Interviewer: Which surface does this binder cover? The target is a putative acetyltransferase, possibly just one domain of it.

Target sequence: MSKEINIRPFIQKDFQRLCQIHDPARQEELDLANLSEAFIPLSIAADREGLFDYQILVAEMEGFVVGFVAFTDDELAWLYVDREYSRLGIGTSLVNVVLKKMHEPISIEVLNGNTPALNFYQKFGFEIVKTESGQMPGNEEFSVTVHILRK

Starting 71-residue minibinder: MSRLRRRSMRLFYRIYRRAYRRARRSRSMDERDRELLEYAKRVLRRWIRRNDPEEARELLRKIEELLEEYR

Backbone model:
């Protein structure tokens, strides 16, 4: 039995739930990149990285928020799905919706070592065009290497 | 300047402009804005020690002036 995924604009009351989704998923992402000590919770990162300057959509199942995406016209900047709701097509649904709103060329940054994210985005036609190292925005004491994907 | 550093600079300018506008309007500094300005100041000072980009020096001076004005 399939459940409907409803995608709607973010509202401020969702923010606590976004933190619950983001924080465990972000830790896993950092672990894959050997940056486990660079974790900052969304409650801090949102202001440092300007989350609320992005357009934000949330994915709901039966009124429960289970994922979100933050983007501009040409950058997909944040995408997180609740780990307890993996493999239900939530990430795919969010990406399909935002790609219809965005303008090519579209950029995504993926941490070096995050192979699952690379494989996921490549299914939508994104390809690595550059790999860069620098200081992590929002947490600049840590060095980071990112793949820049473009479609 | 690298793509990642350019992104951090844009975020630091956003932090500064937002804090400046709110402090002028309310005639006091919001403590969350103070924390973000202190974070930006700390990073900019470190960059200037290792590298001397004019843009970072200019923003650092503006942030220091704002923090001093609303001490």
């Amino acid at each position: 039995m399939s459940k409907e995924i409803n995608i709607r604009p973010f509202i401020q009351k969702d923010f606590q739930r976004l933190c619950q989704i983001h924080d465990p998923a972000r830790q896993e992402e950092l672990d894959l990149a050997n940056l486990s000590e660079a974790f900052i919770p969304l409650s801090i990162a949102a202001d440092r990285e300007g989350l609320f300057d992005y357009q934000i959509l949330v994915a709901e199942m039966e009124g429960f928020v289970v994922g979100f995406v933050a983007f501009t016209d040409d950058e997909l900047a944040w995408l997180y799905v609740d780990r307890e709701y993996s493999r239900l097509g939530i990430g795919t649904s969010l990406v399909n919706v935002v790609l219809k709103k965005m303008h090519e060329p579209i950029s995504i940054e993926v941490l070096n070592g995050n192979t699952p994210a690379l494989n996921f985005y490549q299914k939508f036609g994104f390809e690595i065009v550059k790999t860069e190292s620098g200081q992590m925005p929002g947490n600049e004491e840590f060095s980071v290497t990112v793949h820049i994907l473009r479609k | 300047m690298s793509r990642l550093r350019r992104r951090s600079m844009r975020l630091f300018y956003r932090i500064y402009r937002r804090a400046y506008r709110r402090a002028r309007r309310s005639r006091s500094m919001d403590e969350r804005d103070r924390e973000l300005l202190e974070y930006a100041k700390r990073v900019l000072r470190r960059w200037i020690r290792r590298n001397d980009p004019e843009e970072a020096r200019e923003l650092l001076r503006k942030i220091e002036e704002l923090l001093e004005e609303y001490r």

Designer: A largely acidic one. The binder's first two helices lie across a helical patch (Asp47, Arg48, Glu49, Asp53), strands carrying Glu109 and Val146, and a loop containing Pro137 and Glu140. All structures and binding effects here are computed, with nothing measured.

Interviewer: The starting binder is the current lead. Is L11R with F12Y worth making?

Designer: Probably not; predicted binding falls sharply. Leu11 packs on target Glu49, and Phe12 grazes Glu140. The mutant has no reliable pose, so the cause is unclear.

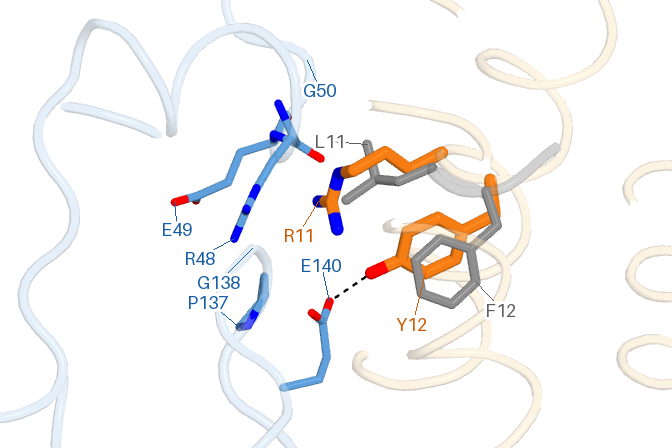
L11R and F12Y near target Glu49 and Glu140, with old side chains gray, new ones orange and target residues blue. These views use one predicted model apiece and draw its polar contacts as dashes; the discussion ignores those that don't recur across predictions.

Interviewer: Does S8M with R50D improve or worsen binding?

Designer: It worsens predicted binding greatly, leaving the pose uncertain. Ser8 hydrogen-bonds to target Glu140, which methionine's side chain cannot do. Binder Arg50 only brushes Gln135.

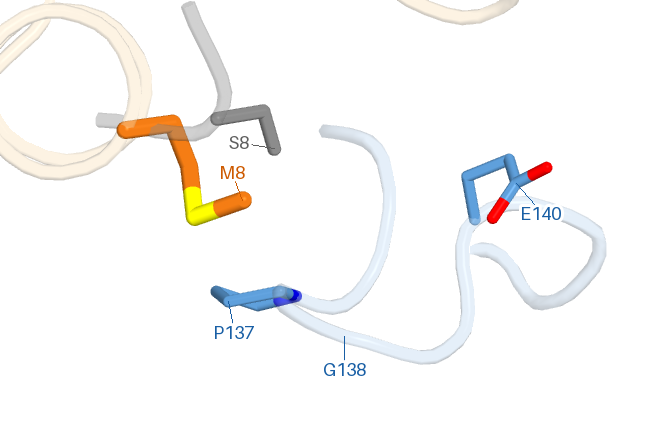
S8M near target Pro137 and Glu140.

Interviewer: Does S8A with L11Y leave binding unchanged?

Designer: No, predicted binding drops steeply, again without a trustworthy pose. Alanine lacks the hydroxyl for target Glu140, and tyrosine adds bulk near Glu49. Either could matter.

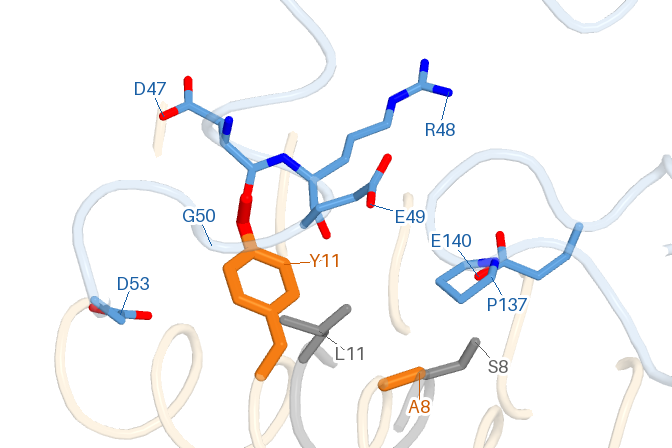
S8A and L11Y near target Glu49 and Glu140.

Interviewer: Suppose R3M and R32V were present. Would this be a poorer binder?

Designer: Yes, poorer in the model. Met3 still packs on target Ile148, but the salt bridges from Arg3 to Glu109 and Arg32 to Asp47 disappear. Losing positive charge plausibly hurts on this acidic surface.

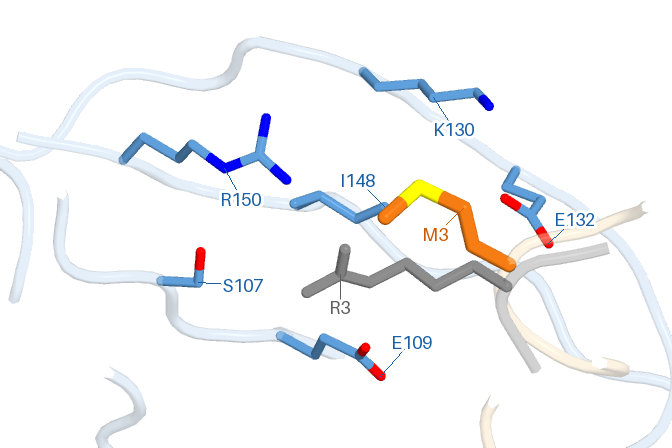
R3M near target Glu109 and Ile148.

Interviewer: Would the R5F, R14F mutant outcompete the current lead?

Designer: No, it is predicted to lose. Phe5 gives up a hydrogen bond to target Gln135. Phe14 rests against Asp53 but cannot replace arginine's salt bridge there.

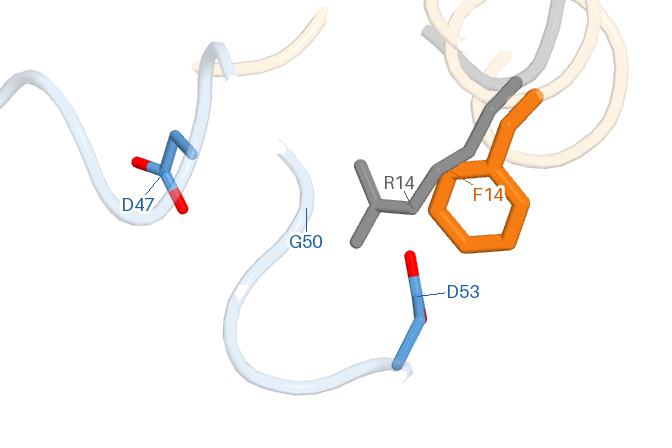
R14F near target Asp53.

Interviewer: Would switching to F12Y with L36D improve our hit?

Designer: No, the model shows a major setback. Tyr12 gains a hydrogen bond to target Glu140, but Asp36 loses most of leucine's packing on Asp47 and Arg48. Its negative charge may also repel Asp47.

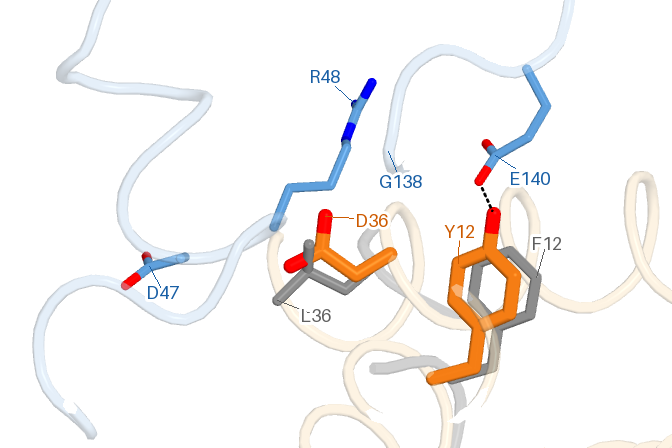
F12Y and L36D near target Asp47, Arg48 and Glu140.

Interviewer: What about S8Y with R32G? Worth it?

Designer: Probably not; a large loss is predicted, with no dependable pose. Tyrosine may fit poorly where Ser8 meets target Glu140, and glycine removes the bridge to Asp47.

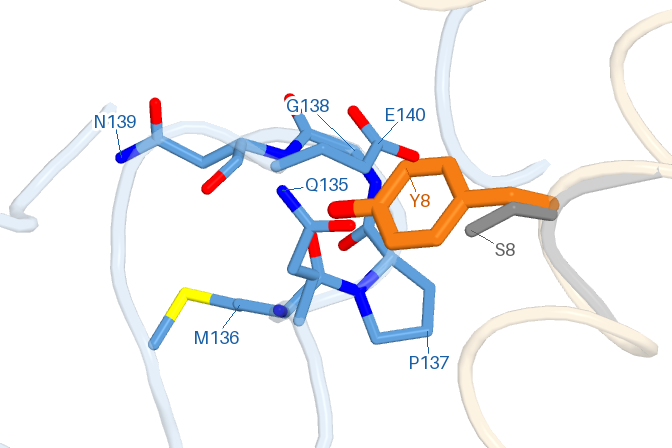
S8Y, overlaid on the current lead's pose, near target Pro137 and Glu140.

Interviewer: Is binding better or worse with R7K and L11N?

Designer: Better, by prediction, so this becomes the current lead. Lys7 keeps the salt bridges to target Glu75 and Glu109 and adds packing on Glu109. Asn11 touches Arg48 as well as Glu49, and a small polar residue may suit those charged neighbours. Binder Leu4 also gains contacts. Neither edit can be credited alone.

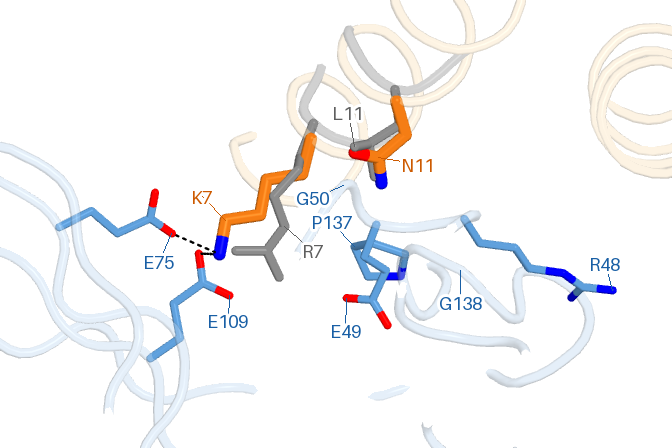
R7K and L11N near target Arg48, Glu49, Glu75 and Glu109.

Interviewer: Does binding stay the same with R3Y and F12Q?

Designer: No, predicted binding plunges. Tyr3 loses arginine's bridge to target Glu109 and hydrogen bond to Ser107. Gln12 trades packing on Glu140 for a hydrogen bond to Arg48's backbone. The binder shifts, and its Leu4 loses some packing.

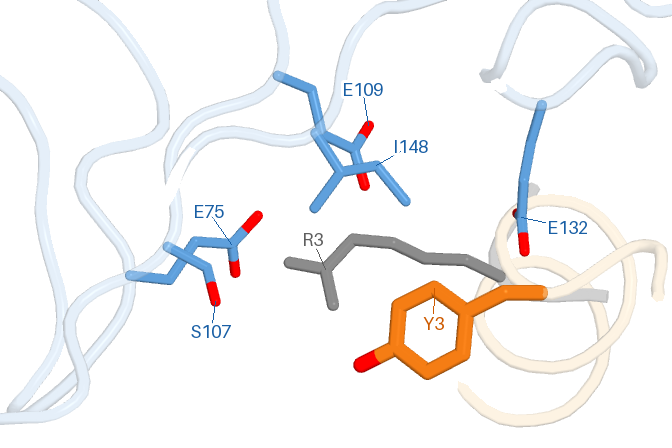
R3Y near target Ser107 and Glu109.

Interviewer: Would L4F with Y39I make a poorer binder?

Designer: Yes, much poorer in the model. Phe4 keeps leucine's packing around target Pro137, Val144 and Val146, though not its backbone hydrogen bond to Glu132. Ile39 loses tyrosine's hydrogen bonds to Glu140 and the Gly138 backbone, and hardly reaches Arg48.

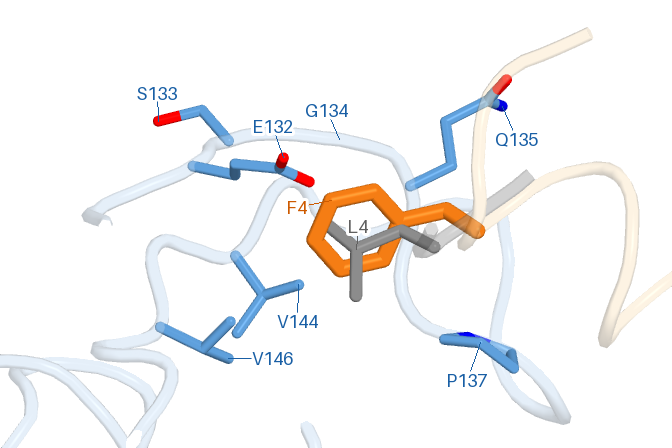
L4F near target Pro137, Val144 and Val146.

Interviewer: Would L4F with R32P beat the current lead?

Designer: Probably not; they are evenly matched in prediction. Phe4 covers the same patch, and Pro32 drops the bridge to target Asp47. Since phenylalanine is tolerated here, Y39I probably drives the previous loss.

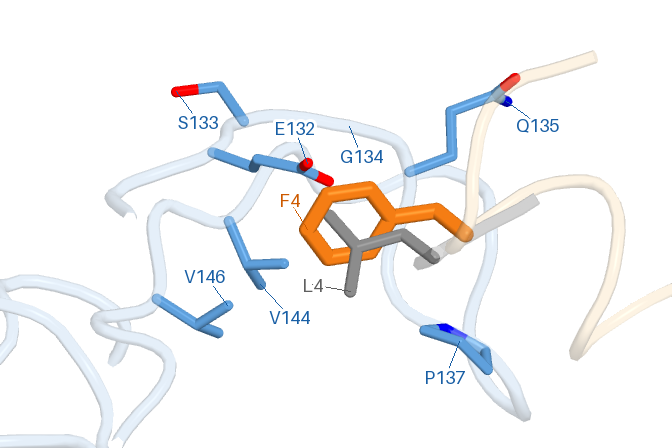
L4F near target Gln135, Pro137 and Val146.

Interviewer: Would adopting Y13R with W47F be an improvement?

Designer: No, the model calls it a lateral change. Binder position 13 has no lasting target contact either way. Phe47 loses tryptophan's hydrogen bond to target Gln135, apparently at little cost.

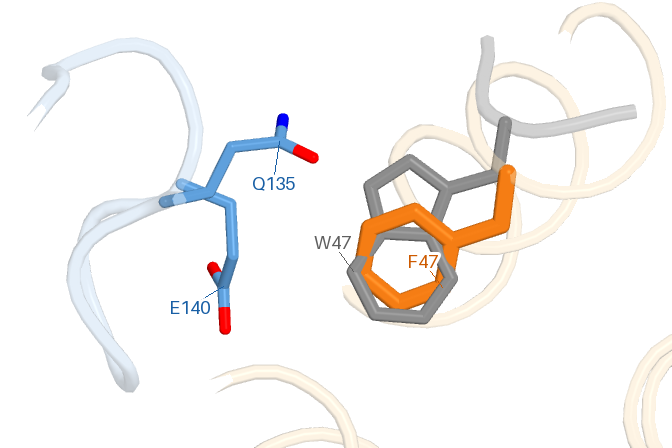
W47F near target Gln135 and Glu140.

Interviewer: Is S8H with R14K worthwhile?

Designer: Probably not; predicted binding falls a long way. His8 hydrogen-bonds to the backbone of target Gln135 instead of to Glu140. Lys14 keeps the Asp53 bridge but loses a hydrogen bond to Arg48's backbone. Every Ser8 replacement so far removes its hydroxyl or moves it outward, which may matter, though each has a companion edit.

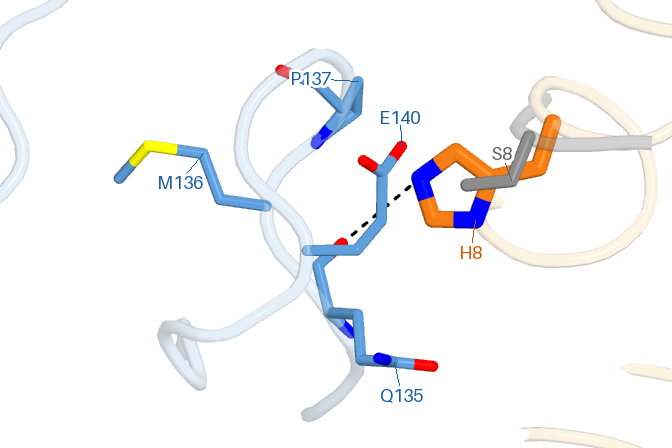
S8H near target Gln135, Pro137 and Glu140.

Interviewer: Do L36M and Y39M help or hurt?

Designer: They hurt predicted binding. Met36 preserves the packing on target Asp47 and Arg48, while Met39 loses tyrosine's hydrogen bonds and only grazes Glu140. That again suggests Tyr39 matters.

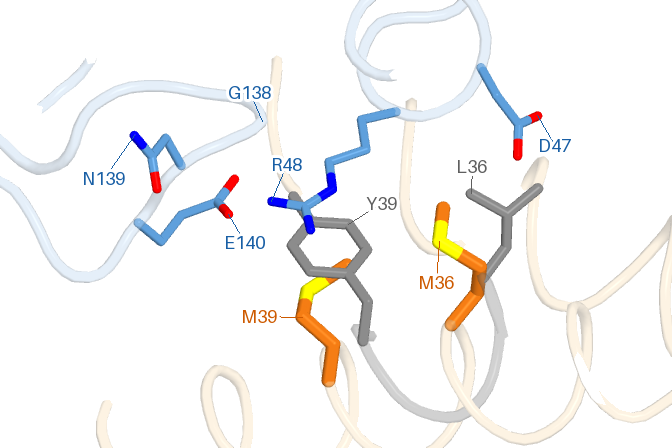
L36M and Y39M near target Asp47, Arg48, Gly138 and Glu140.

Interviewer: Is binding unchanged by L4V with R5Q?

Designer: Yes, essentially unchanged in the model. Val4 covers less but still packs on target Gly134, Pro137 and Val146. Arg5 hardly touches Gln135 in the current lead, so Gln5 has little to lose.

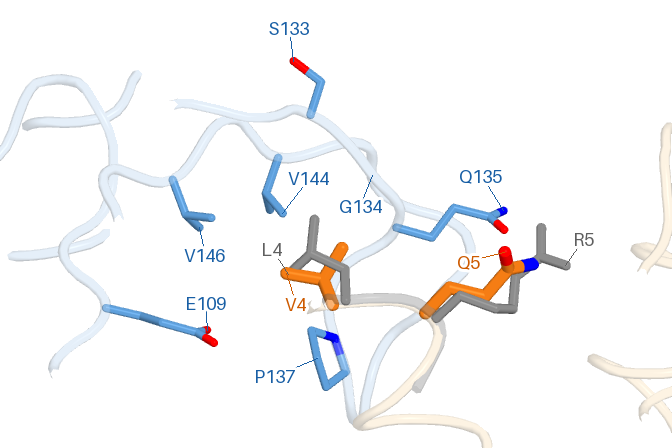
L4V and R5Q near target Gln135, Pro137 and Val146.

Interviewer: Suppose we add R10E and R32Q. Does binding suffer?

Designer: No, it is predicted to be about as good. Glu10 loses only glancing contacts with target Tyr54 and Glu75. Gln32 gives up the Asp47 bridge, but binder Arg18 forms one, perhaps compensating.

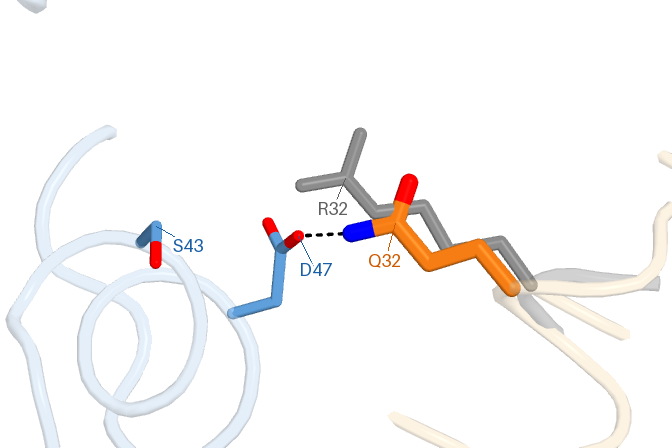
R32Q near target Ser43 and Asp47.

Interviewer: Would the R32K, I48A mutant outcompete the current lead?

Designer: Yes, it is predicted to, and it becomes the current lead. Lys32 keeps the bridge to target Asp47, and binder position 48 makes no steady target contact before or after. The contacts don't explain the gain.

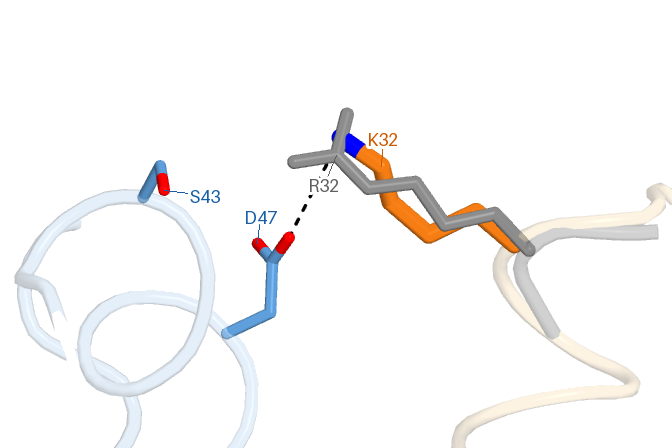
R32K near target Ser43 and Asp47.

Interviewer: Would swapping to Y13R with W47L improve our hit?

Designer: No, it is a sideways move in the model. Arg13 stays clear of the target, and Leu47 loses contact with target Gln135, so that contact again seems dispensable.

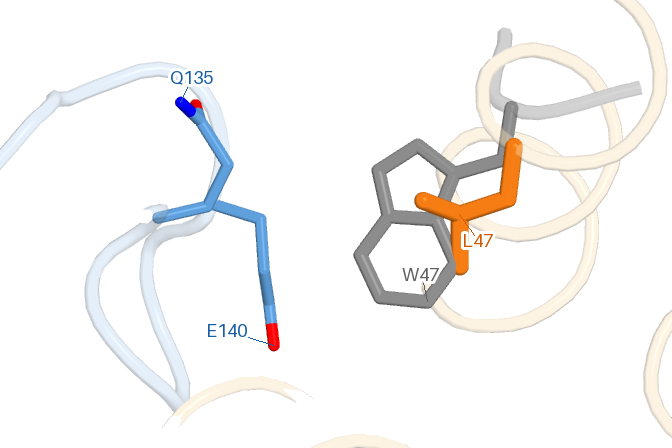
W47L near target Gln135 and Glu140.

Interviewer: Which design is best overall?

Designer: The one carrying R7K, L11N, R32K and I48A. Its modelled interface is confident, and it is predicted to bind far better than the start.

Final sequence: MSRLRRKSMRNFYRIYRRAYRRARRSRSMDEKDRELLEYAKRVLRRWARRNDPEEARELLRKIEELLEEYR

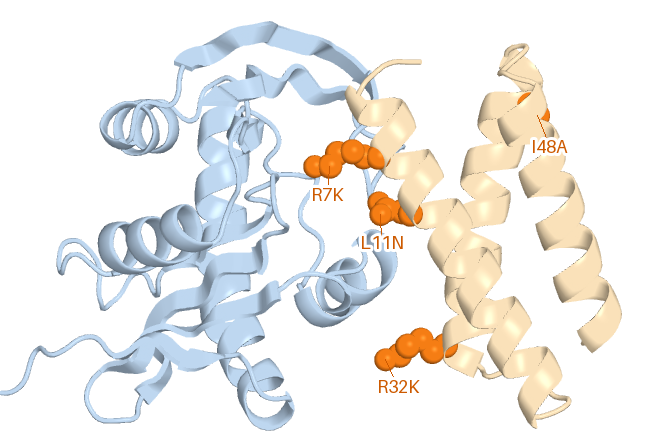
The final complex, with the target pale blue, the binder pale orange and changed side chains as orange spheres.

Interviewer: So what does this target want from a binder?

Designer: The predictions favor positive charges facing its acids: Arg3 at target Glu109, Lys7 at Glu75 and Glu109, and Arg14 at Asp53. They favor Ser8 and Tyr39 hydrogen-bonding to target Glu140, a small polar Asn11 beside Arg48 and Glu49, and Phe12 against Glu140. Binder position 4 suits a hydrophobic side chain over target Pro137 and Val146, as does position 36 against Asp47 and Arg48. Lys32 is in the best design, although its bridge looks optional, and binder positions 5, 10, 13 and 47 appear tolerant.

The edits all come in pairs, so individual roles are inferred. Still, the predictions argue against replacing Ser8 or Tyr39, removing the charge at 3 or 14, and putting a bulky residue at 11 or an acid at 36.